A site made mostly of loops, rich in acidic and other polar groups and with few hydrophobic side chains, poses a chemical problem: a binder must make up for the hydrogen bonds to water that it displaces. The target here, a low-complexity protein from Cyanobacteriota, presents such a site.

Target sequence: MRFFHLATLGLIAPLFLSNPVQAFDPIHVQKLLSTGECSGCDLSGADLRGAHLIGADLREANLKGANLTDANLEGADLSGANLMGANLTEAFLTNADMRQTNLDGVNFAQATINDANVYGASMNDLNITNATIYNTAIGVGGEDLEDYKGWP

Starting minibinder, 91 residues: MKALIKKALSLIAELKALIEELSSGDISDEVKAKIEHDLSIIENIEELIEIAKNFIAETGDDNNESFIERLERMIKVLKTRIKMVKAELAQ

In silico complex, binder last:
């Protein structure tokens, strides 16, 4: 199954000697990558670059500081998750459910975010540089789309 | 589950046909990248469908809640991709 073949890619990427946040549970990473079922999991600081997470269940998961660069989270349920400081550069989030998430400090640079639900999400200090955003209320509550290109 | 699998396969067939139509023209590098992404989505959803079919065959359980919820989310993704490819074709 392609999900199982891709499960190990996220674990190999740290060869660049980055020092990610070291709080995640490796069993939860394996569960997520093999099944897509990780409600309430501890994935903080996990290396999930390029992960194929279409329709995954990540409700109330701890993804604080996780590296989700290039991850496909389309249709994923992230409601109630903590994504504070996560890197979602070039990630795909079309139809993602991010209700009640902590998105503070998230890097959405070059991400694609269409028809996502961010109701009740915390959205302080986002980076949306060059993001493609459609029918998604990013910037409601303190950040306008007109300002995204000037985001420091 | 069987009904959701049948619906997902129908949407996959529709999306594949739309992608083939979009690919038959002279298309930009940006559109090519969108097509490659859509093909990857189809492939990943087809893999889940096979896993779900095998689960039903092995267990007889057509009502597994986790599979049902994930299939429903994937169907929503497929419908969105169909809408987006149709919009691209209309340009």
């Amino acid at each position: 199954m392609r999900f199982f073949h891709l499960a190990t890619l996220g674990l190999i990427a740290p060869l660049f000697l980055s020092n990610p946040v070291q709080a995640f549970d490796p069993i939860h990473v394996q569960k997520l990558l093999s099944t897509g079922e990780c409600s309430g999991c501890d994935l903080s600081g996990a290396d999930l670059r390029g992960a194929h997470l279409i329709g995954a269940d990540l409700r109330e998961a701890n993804l604080k500081g996780a590296n989700l660069t290039d991850a496909n989270l389309e249709g994923a349920d992230l409601s109630g998750a903590n994504l504070m400081g996560a890197n979602l550069t070039e990630a795909f989030l079309t139809n993602a459910d991010m209700r009640q998430t902590n998105l503070d400090g998230v890097n959405f640079a070059q991400a694609t975010i269409n028809d996502a639900n961010v109701y009740g999400a915390s959205m302080n200090d986002l980076n949306i540089t060059n993001a493609t955003i459609y029918n998604t209320a990013i910037g409601v509550g303190g950040e306008d789309l007109e300002d995204y290109k000037g985001w420091p | 589950m069987k009904a959701l699998i049948k619906k997902a396969l129908s949407l996959i067939a529709e999306l594949k046909a739309l992608i083939e139509e979009l690919s038959s023209g002279d298309i930009s590098d940006e559109v090519k990248a969108k097509i490659e992404h859509d093909l990857s989505i189809i492939e990943n959803i087809e893999e889940l469908i096979e896993i779900a079919k095998n689960f039903i065959a092995e267990t007889g359980d057509d009502n597994n809640e986790s599979f049902i919820e994930r299939l429903e989310r994937m169907i929503k993704v497929l419908k969105t991709r169909i809408k987006m490819v149709k919009a691209e074709l209309a340009q």

Nothing here has been assayed; all structures and effects on binding are a model's predictions. The binder meets the target with its second and third helices. Each variant is made from, and compared with, the working design, the best one so far.

The first variant carries Ser40Gln, at a helix 2 serine with no steady target contact. Judged against the working design, its predicted hold on the target is looser. The model finds no reliable placement for it, and the contacts do not explain why.

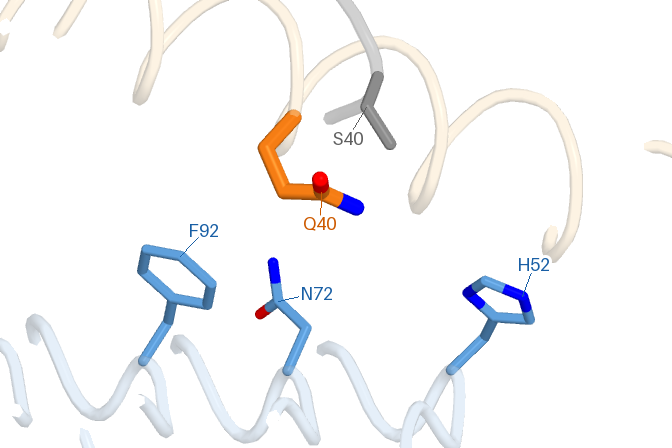
Ser40Gln, with the old side chain gray, the new one orange and the target's His52, Asn72 and Phe92 blue. The close-ups each come from a single predicted structure, whose polar contacts are dashed; only those that persist from model to model count as bonds in the text.

Glu46Leu replaces a helix 2 glutamate that has no regular partner on the target. In the model, it appears to compromise binding. The complex becomes uncertain, possibly because a hydrophobic leucine is poorly suited to a position facing water.

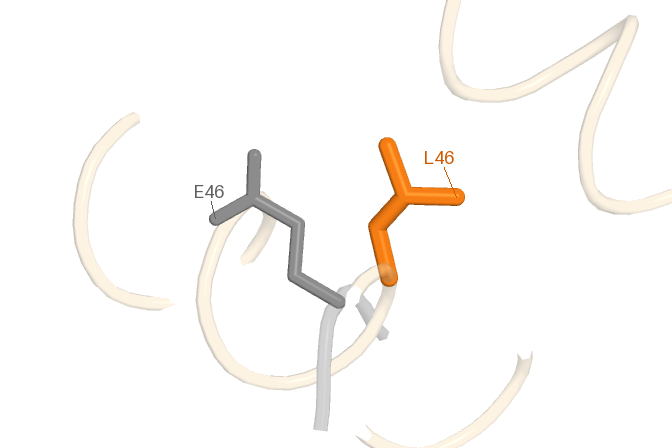
Glu46Leu laid onto the working design's pose, with no target residue close enough to draw.

Glu47Asp/Arg70Ser changes both helices. Glu47 has no lasting target contact, while Arg70 hydrogen-bonds to the backbone of the target's Thr35 and Ile54 and rests against its Gly55. Engineered into the working design, the pair is predicted to loosen binding. No dependable pose emerges. Losing the backbone bonds is a plausible cause, but this variant alone cannot separate the edits.

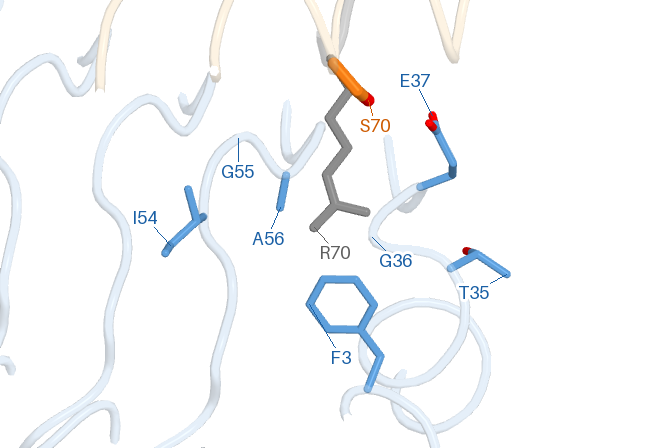
Arg70Ser laid onto the working design's pose, with the target's Thr35, Ile54 and Gly55.

His37Ser replaces a helix 2 histidine that hydrogen-bonds to the target's Glu74 and lies against its Phe92. The variant is likely to bind less avidly than the working design, and its modelled position is unsettled. Serine is probably too small to supply both the ring's polar reach and its packing surface.

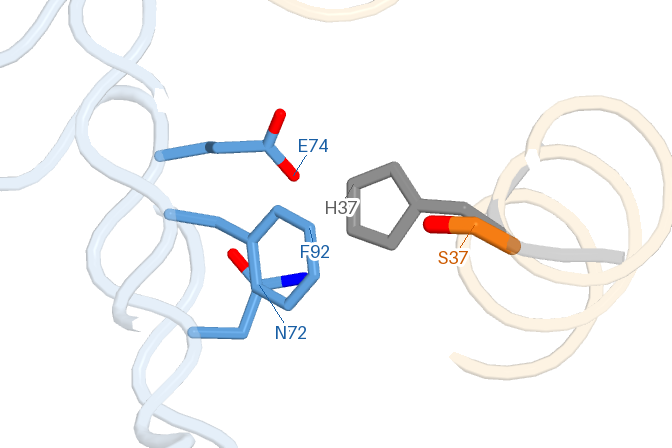
His37Ser laid onto the working design's pose, with the target's Asn72, Glu74 and Phe92.

Glu47Asp, now alone, shortens the unpartnered helix 2 glutamate. Its computed hold is neither firmer nor looser than that of the working design, which stays unchanged. Asp47 also lacks a steady partner; elsewhere, binder Met84 gains contact with target Trp151, and binder Ile41 loses target Ile54. This points to Arg70Ser as the harmful half of the earlier pair.

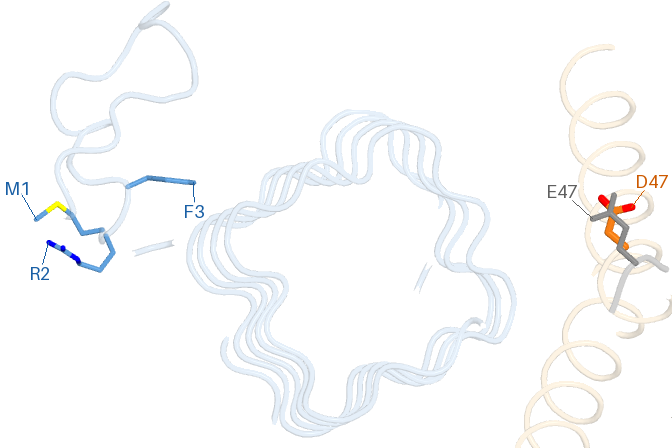
Glu47Asp, with the target's Met1, Arg2 and Phe3.

Ile51Glu puts a charge in place of a helix 2 isoleucine that does not consistently touch the target. By prediction, the edit compromises binding. No clear binding mode remains, perhaps because isoleucine supports the binder's own fold, or because added negative charge here disfavors an acidic target.

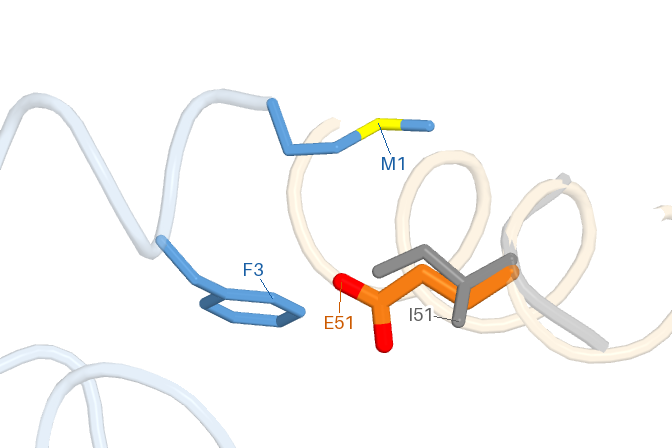
Ile51Glu laid onto the working design's pose, with the target's Met1 and Phe3.

Ile41Val trims a helix 2 residue that leans on the target's Ile54. Built into the working design, it tightens predicted binding and is carried forward. Valine keeps that contact, and binder Arg81 gains a salt bridge to target Glu74. The smaller side chain may let the helices settle into a better position.

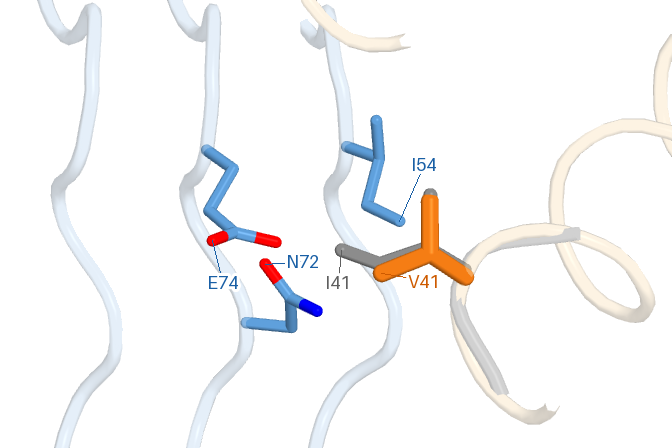
Ile41Val, with the target's Ile54, Asn72 and Glu74.

Met74Tyr replaces a helix 3 methionine that only grazes the target's Ile54. The variant is expected to bind far less avidly than the working design. It cannot be placed with confidence, suggesting that a rigid aromatic ring does not fit where flexible methionine does.

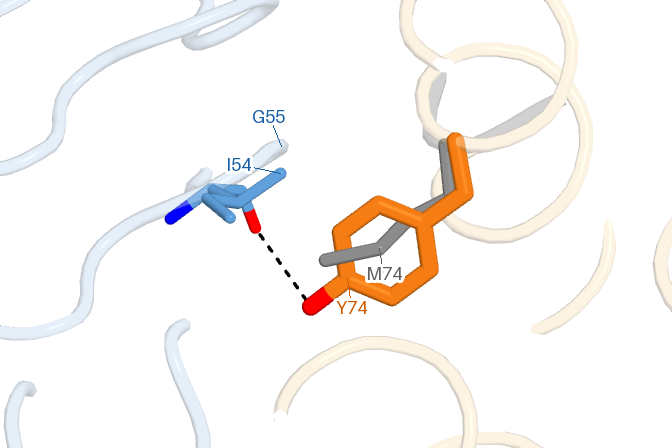
Met74Tyr, with the target's Ile54 and Gly55.

Asn44Asp alters a helix 2 residue that touches and hydrogen-bonds to the target's His52. Judged against the working design, the modelled hold is firmer, and the edit is kept. Aspartate makes the same contacts, so the gain may lie in their quality: a carboxylate is a stronger hydrogen-bond acceptor than an amide.

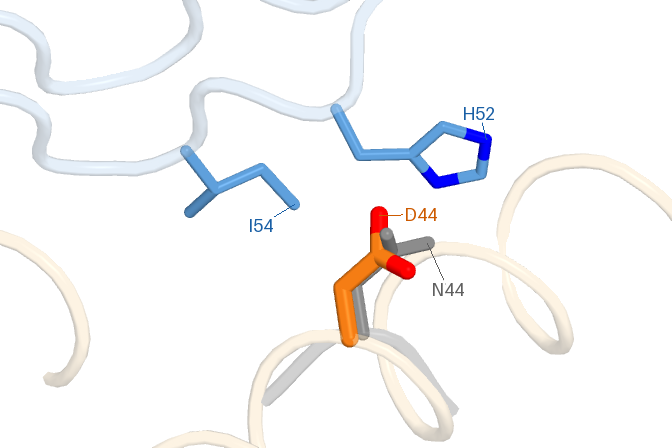
Asn44Asp, with the target's His52 and Ile54.

Thr80Ser removes a methyl group from a helix 3 threonine that sits against the target's Thr94 and hydrogen-bonds to its Asn95. In the model, this appears to weaken binding. Serine merely brushes Asn95, binder Lys76 loses its contact with that residue, and binder Arg81 loses its salt bridge to target Glu74. The methyl probably both fills space and orients the hydroxyl.

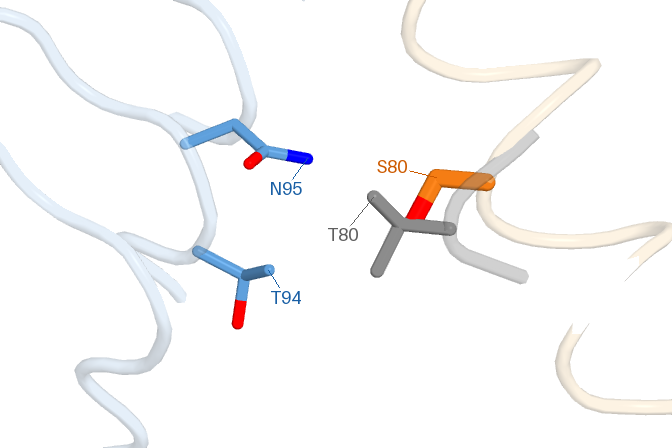
Thr80Ser, with the target's Thr94 and Asn95.

Val77Ala shrinks a helix 3 valine that presses against the target's Glu74. Introduced into the working design, it greatly loosens predicted binding. The model settles on no definite complex. Valine's branched side chain may be needed to fill the space beside Glu74, which the binder's His37 and Arg81 also engage.

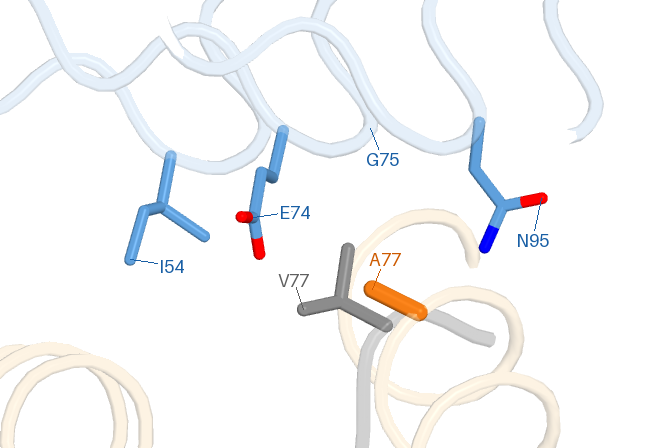
Val77Ala, with the target's Ile54, Glu74, Gly75 and Asn95.

Arg81Lys/Lys83Arg exchanges two basic residues on helix 3. Arg81 forms a salt bridge with the target's Glu74, whereas Lys83 has no stable target partner. The variant is predicted to bind far more avidly and becomes the working design. Lys81 retains the bridge, Arg83 adds one to target Asp115, and binder Met84 now meets target Asn114. Arginine's longer reach at position 83 could explain the gain, although neither edit is tested alone.

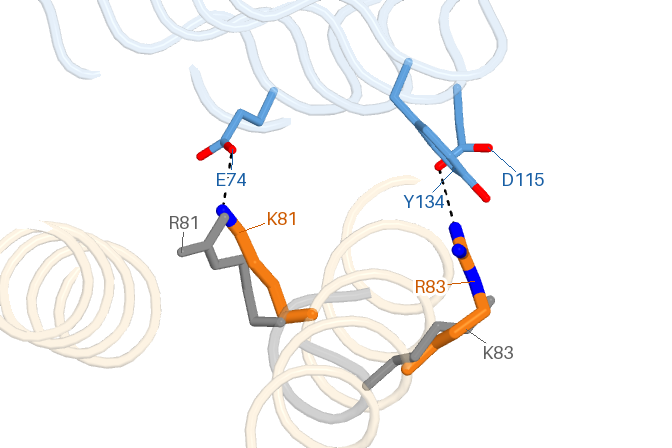
Arg81Lys/Lys83Arg, with the target's Glu74, Asp115 and Tyr134.

Leu48Tyr enlarges a helix 2 leucine in glancing contact with the target's Ile54. Compared with the working design, its computed hold is firmer, and the edit is retained. Tyrosine makes no persistent contact with the target, so the contacts leave this improvement unexplained.

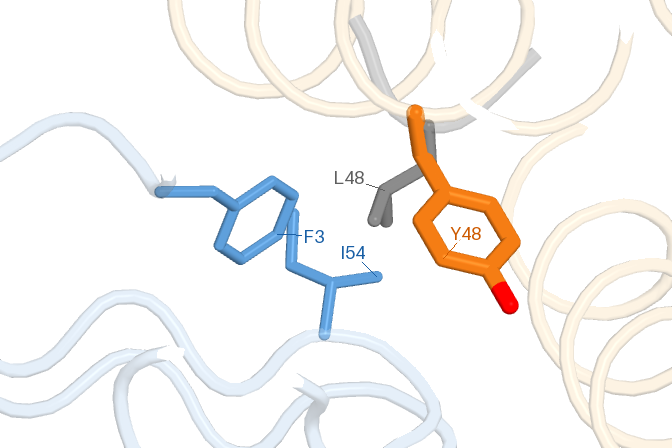
Leu48Tyr, with the target's Phe3 and Ile54.

Arg70Gln returns to the helix 3 arginine that bonds to the backbone of the target's Thr35 and Ile54. According to the model, the edit compromises binding. Glutamine still lies against target Gly55 but trades both backbone bonds for a hydrogen bond to target Glu37. A shorter, neutral amide probably cannot span the backbone sites as arginine does.

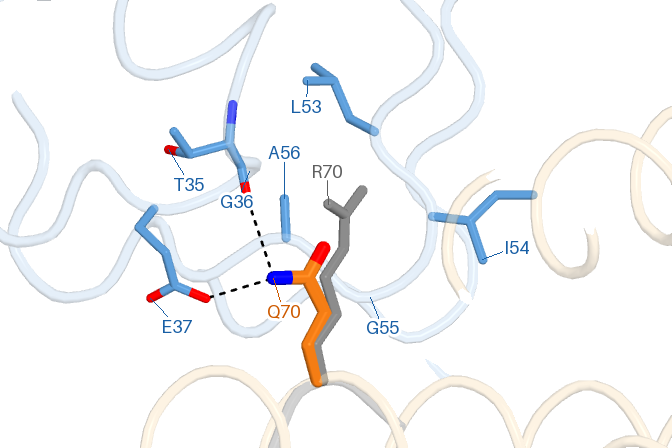
Arg70Gln, with the target's Thr35, Glu37, Ile54 and Gly55.

Arg70Trp puts an indole ring in place of the same backbone-binding arginine. Engineered into the working design, it is predicted to loosen binding severely. Tryptophan keeps the target's Ile54 bond and Gly55 contact but loses the bond to Thr35. Binder Arg73 no longer rests on target Gly55, nor binder Lys76 on target Asn95, while binder Val77 and Thr80 gain contacts with target Asn95 and Asp115, respectively. The bulky ring, with only one hydrogen-bond donor, may shift the helix.

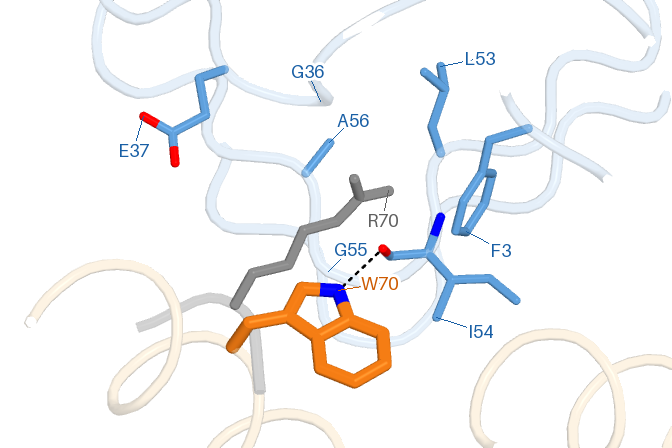
Arg70Trp, with the target's Gly36, Glu37, Ile54 and Gly55.

Met84Lys places a charge at the helix 3 methionine lying against the target's Asn114. The variant is expected to bind less avidly than the working design. Lysine rests on target Trp151 instead and forms no salt bridge, so it may give up useful packing without a compensating charge pair.

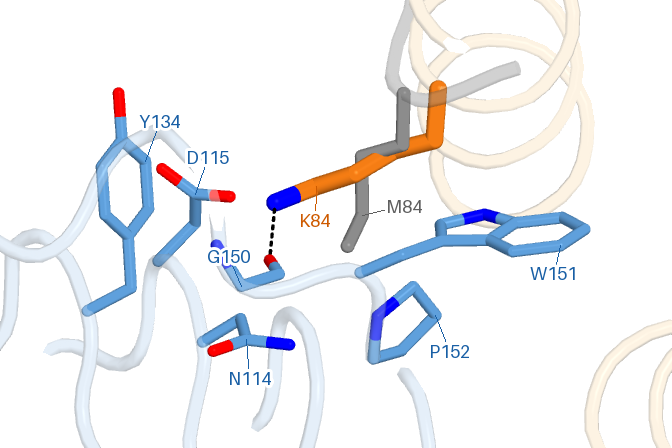
Met84Lys, with the target's Asn114, Asp115 and Trp151.

The best design overall carries Ile41Val/Asn44Asp/Leu48Tyr/Arg81Lys/Lys83Arg. It is predicted to bind far better than the start, with a confidently modelled interface.

Final sequence: MKALIKKALSLIAELKALIEELSSGDISDEVKAKIEHDLSVIEDIEEYIEIAKNFIAETGDDNNESFIERLERMIKVLKTKIRMVKAELAQ

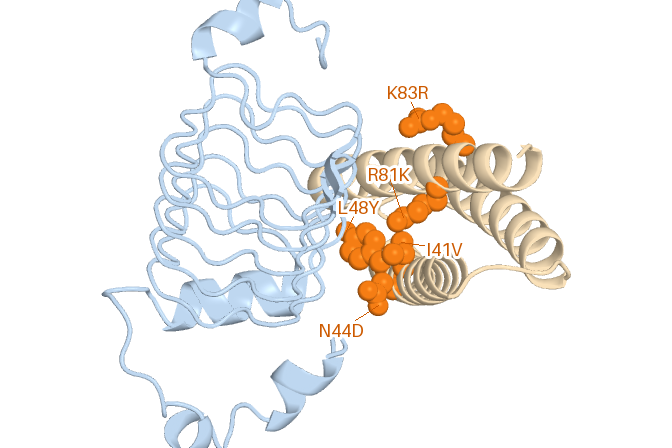
The final complex, with the target pale blue, the binder pale orange and side chains that differ from the start as orange spheres.

The predictions favor a binder whose helix 3 offers basic side chains to the target's backbone and carboxylates. Position 70 wants arginine, which reaches the backbone of both Thr35 and Ile54 on the target; the binder's Arg73, never varied, bonds to the backbone of target Gly55. Lysine at 81 and arginine at 83 are favored together, pairing with the target's Glu74 and Asp115. Among these charges, the preferred packing comes from methionine at 74 and 84, valine at 77 and threonine at 80.

On helix 2, the predictions favor histidine at 37 against the target's Glu74 and Phe92, a compact valine at 41 against its Ile54, and aspartate at 44 facing its His52. Tyrosine at 48 is also preferred, for unclear reasons. They disfavor large aromatic rings at 70 and 74, smaller side chains at 37, 70, 77 and 80, and lysine at 84. Positions without steady target contacts also call for care, since Ser40Gln, Glu46Leu and Ile51Glu each weaken predicted binding.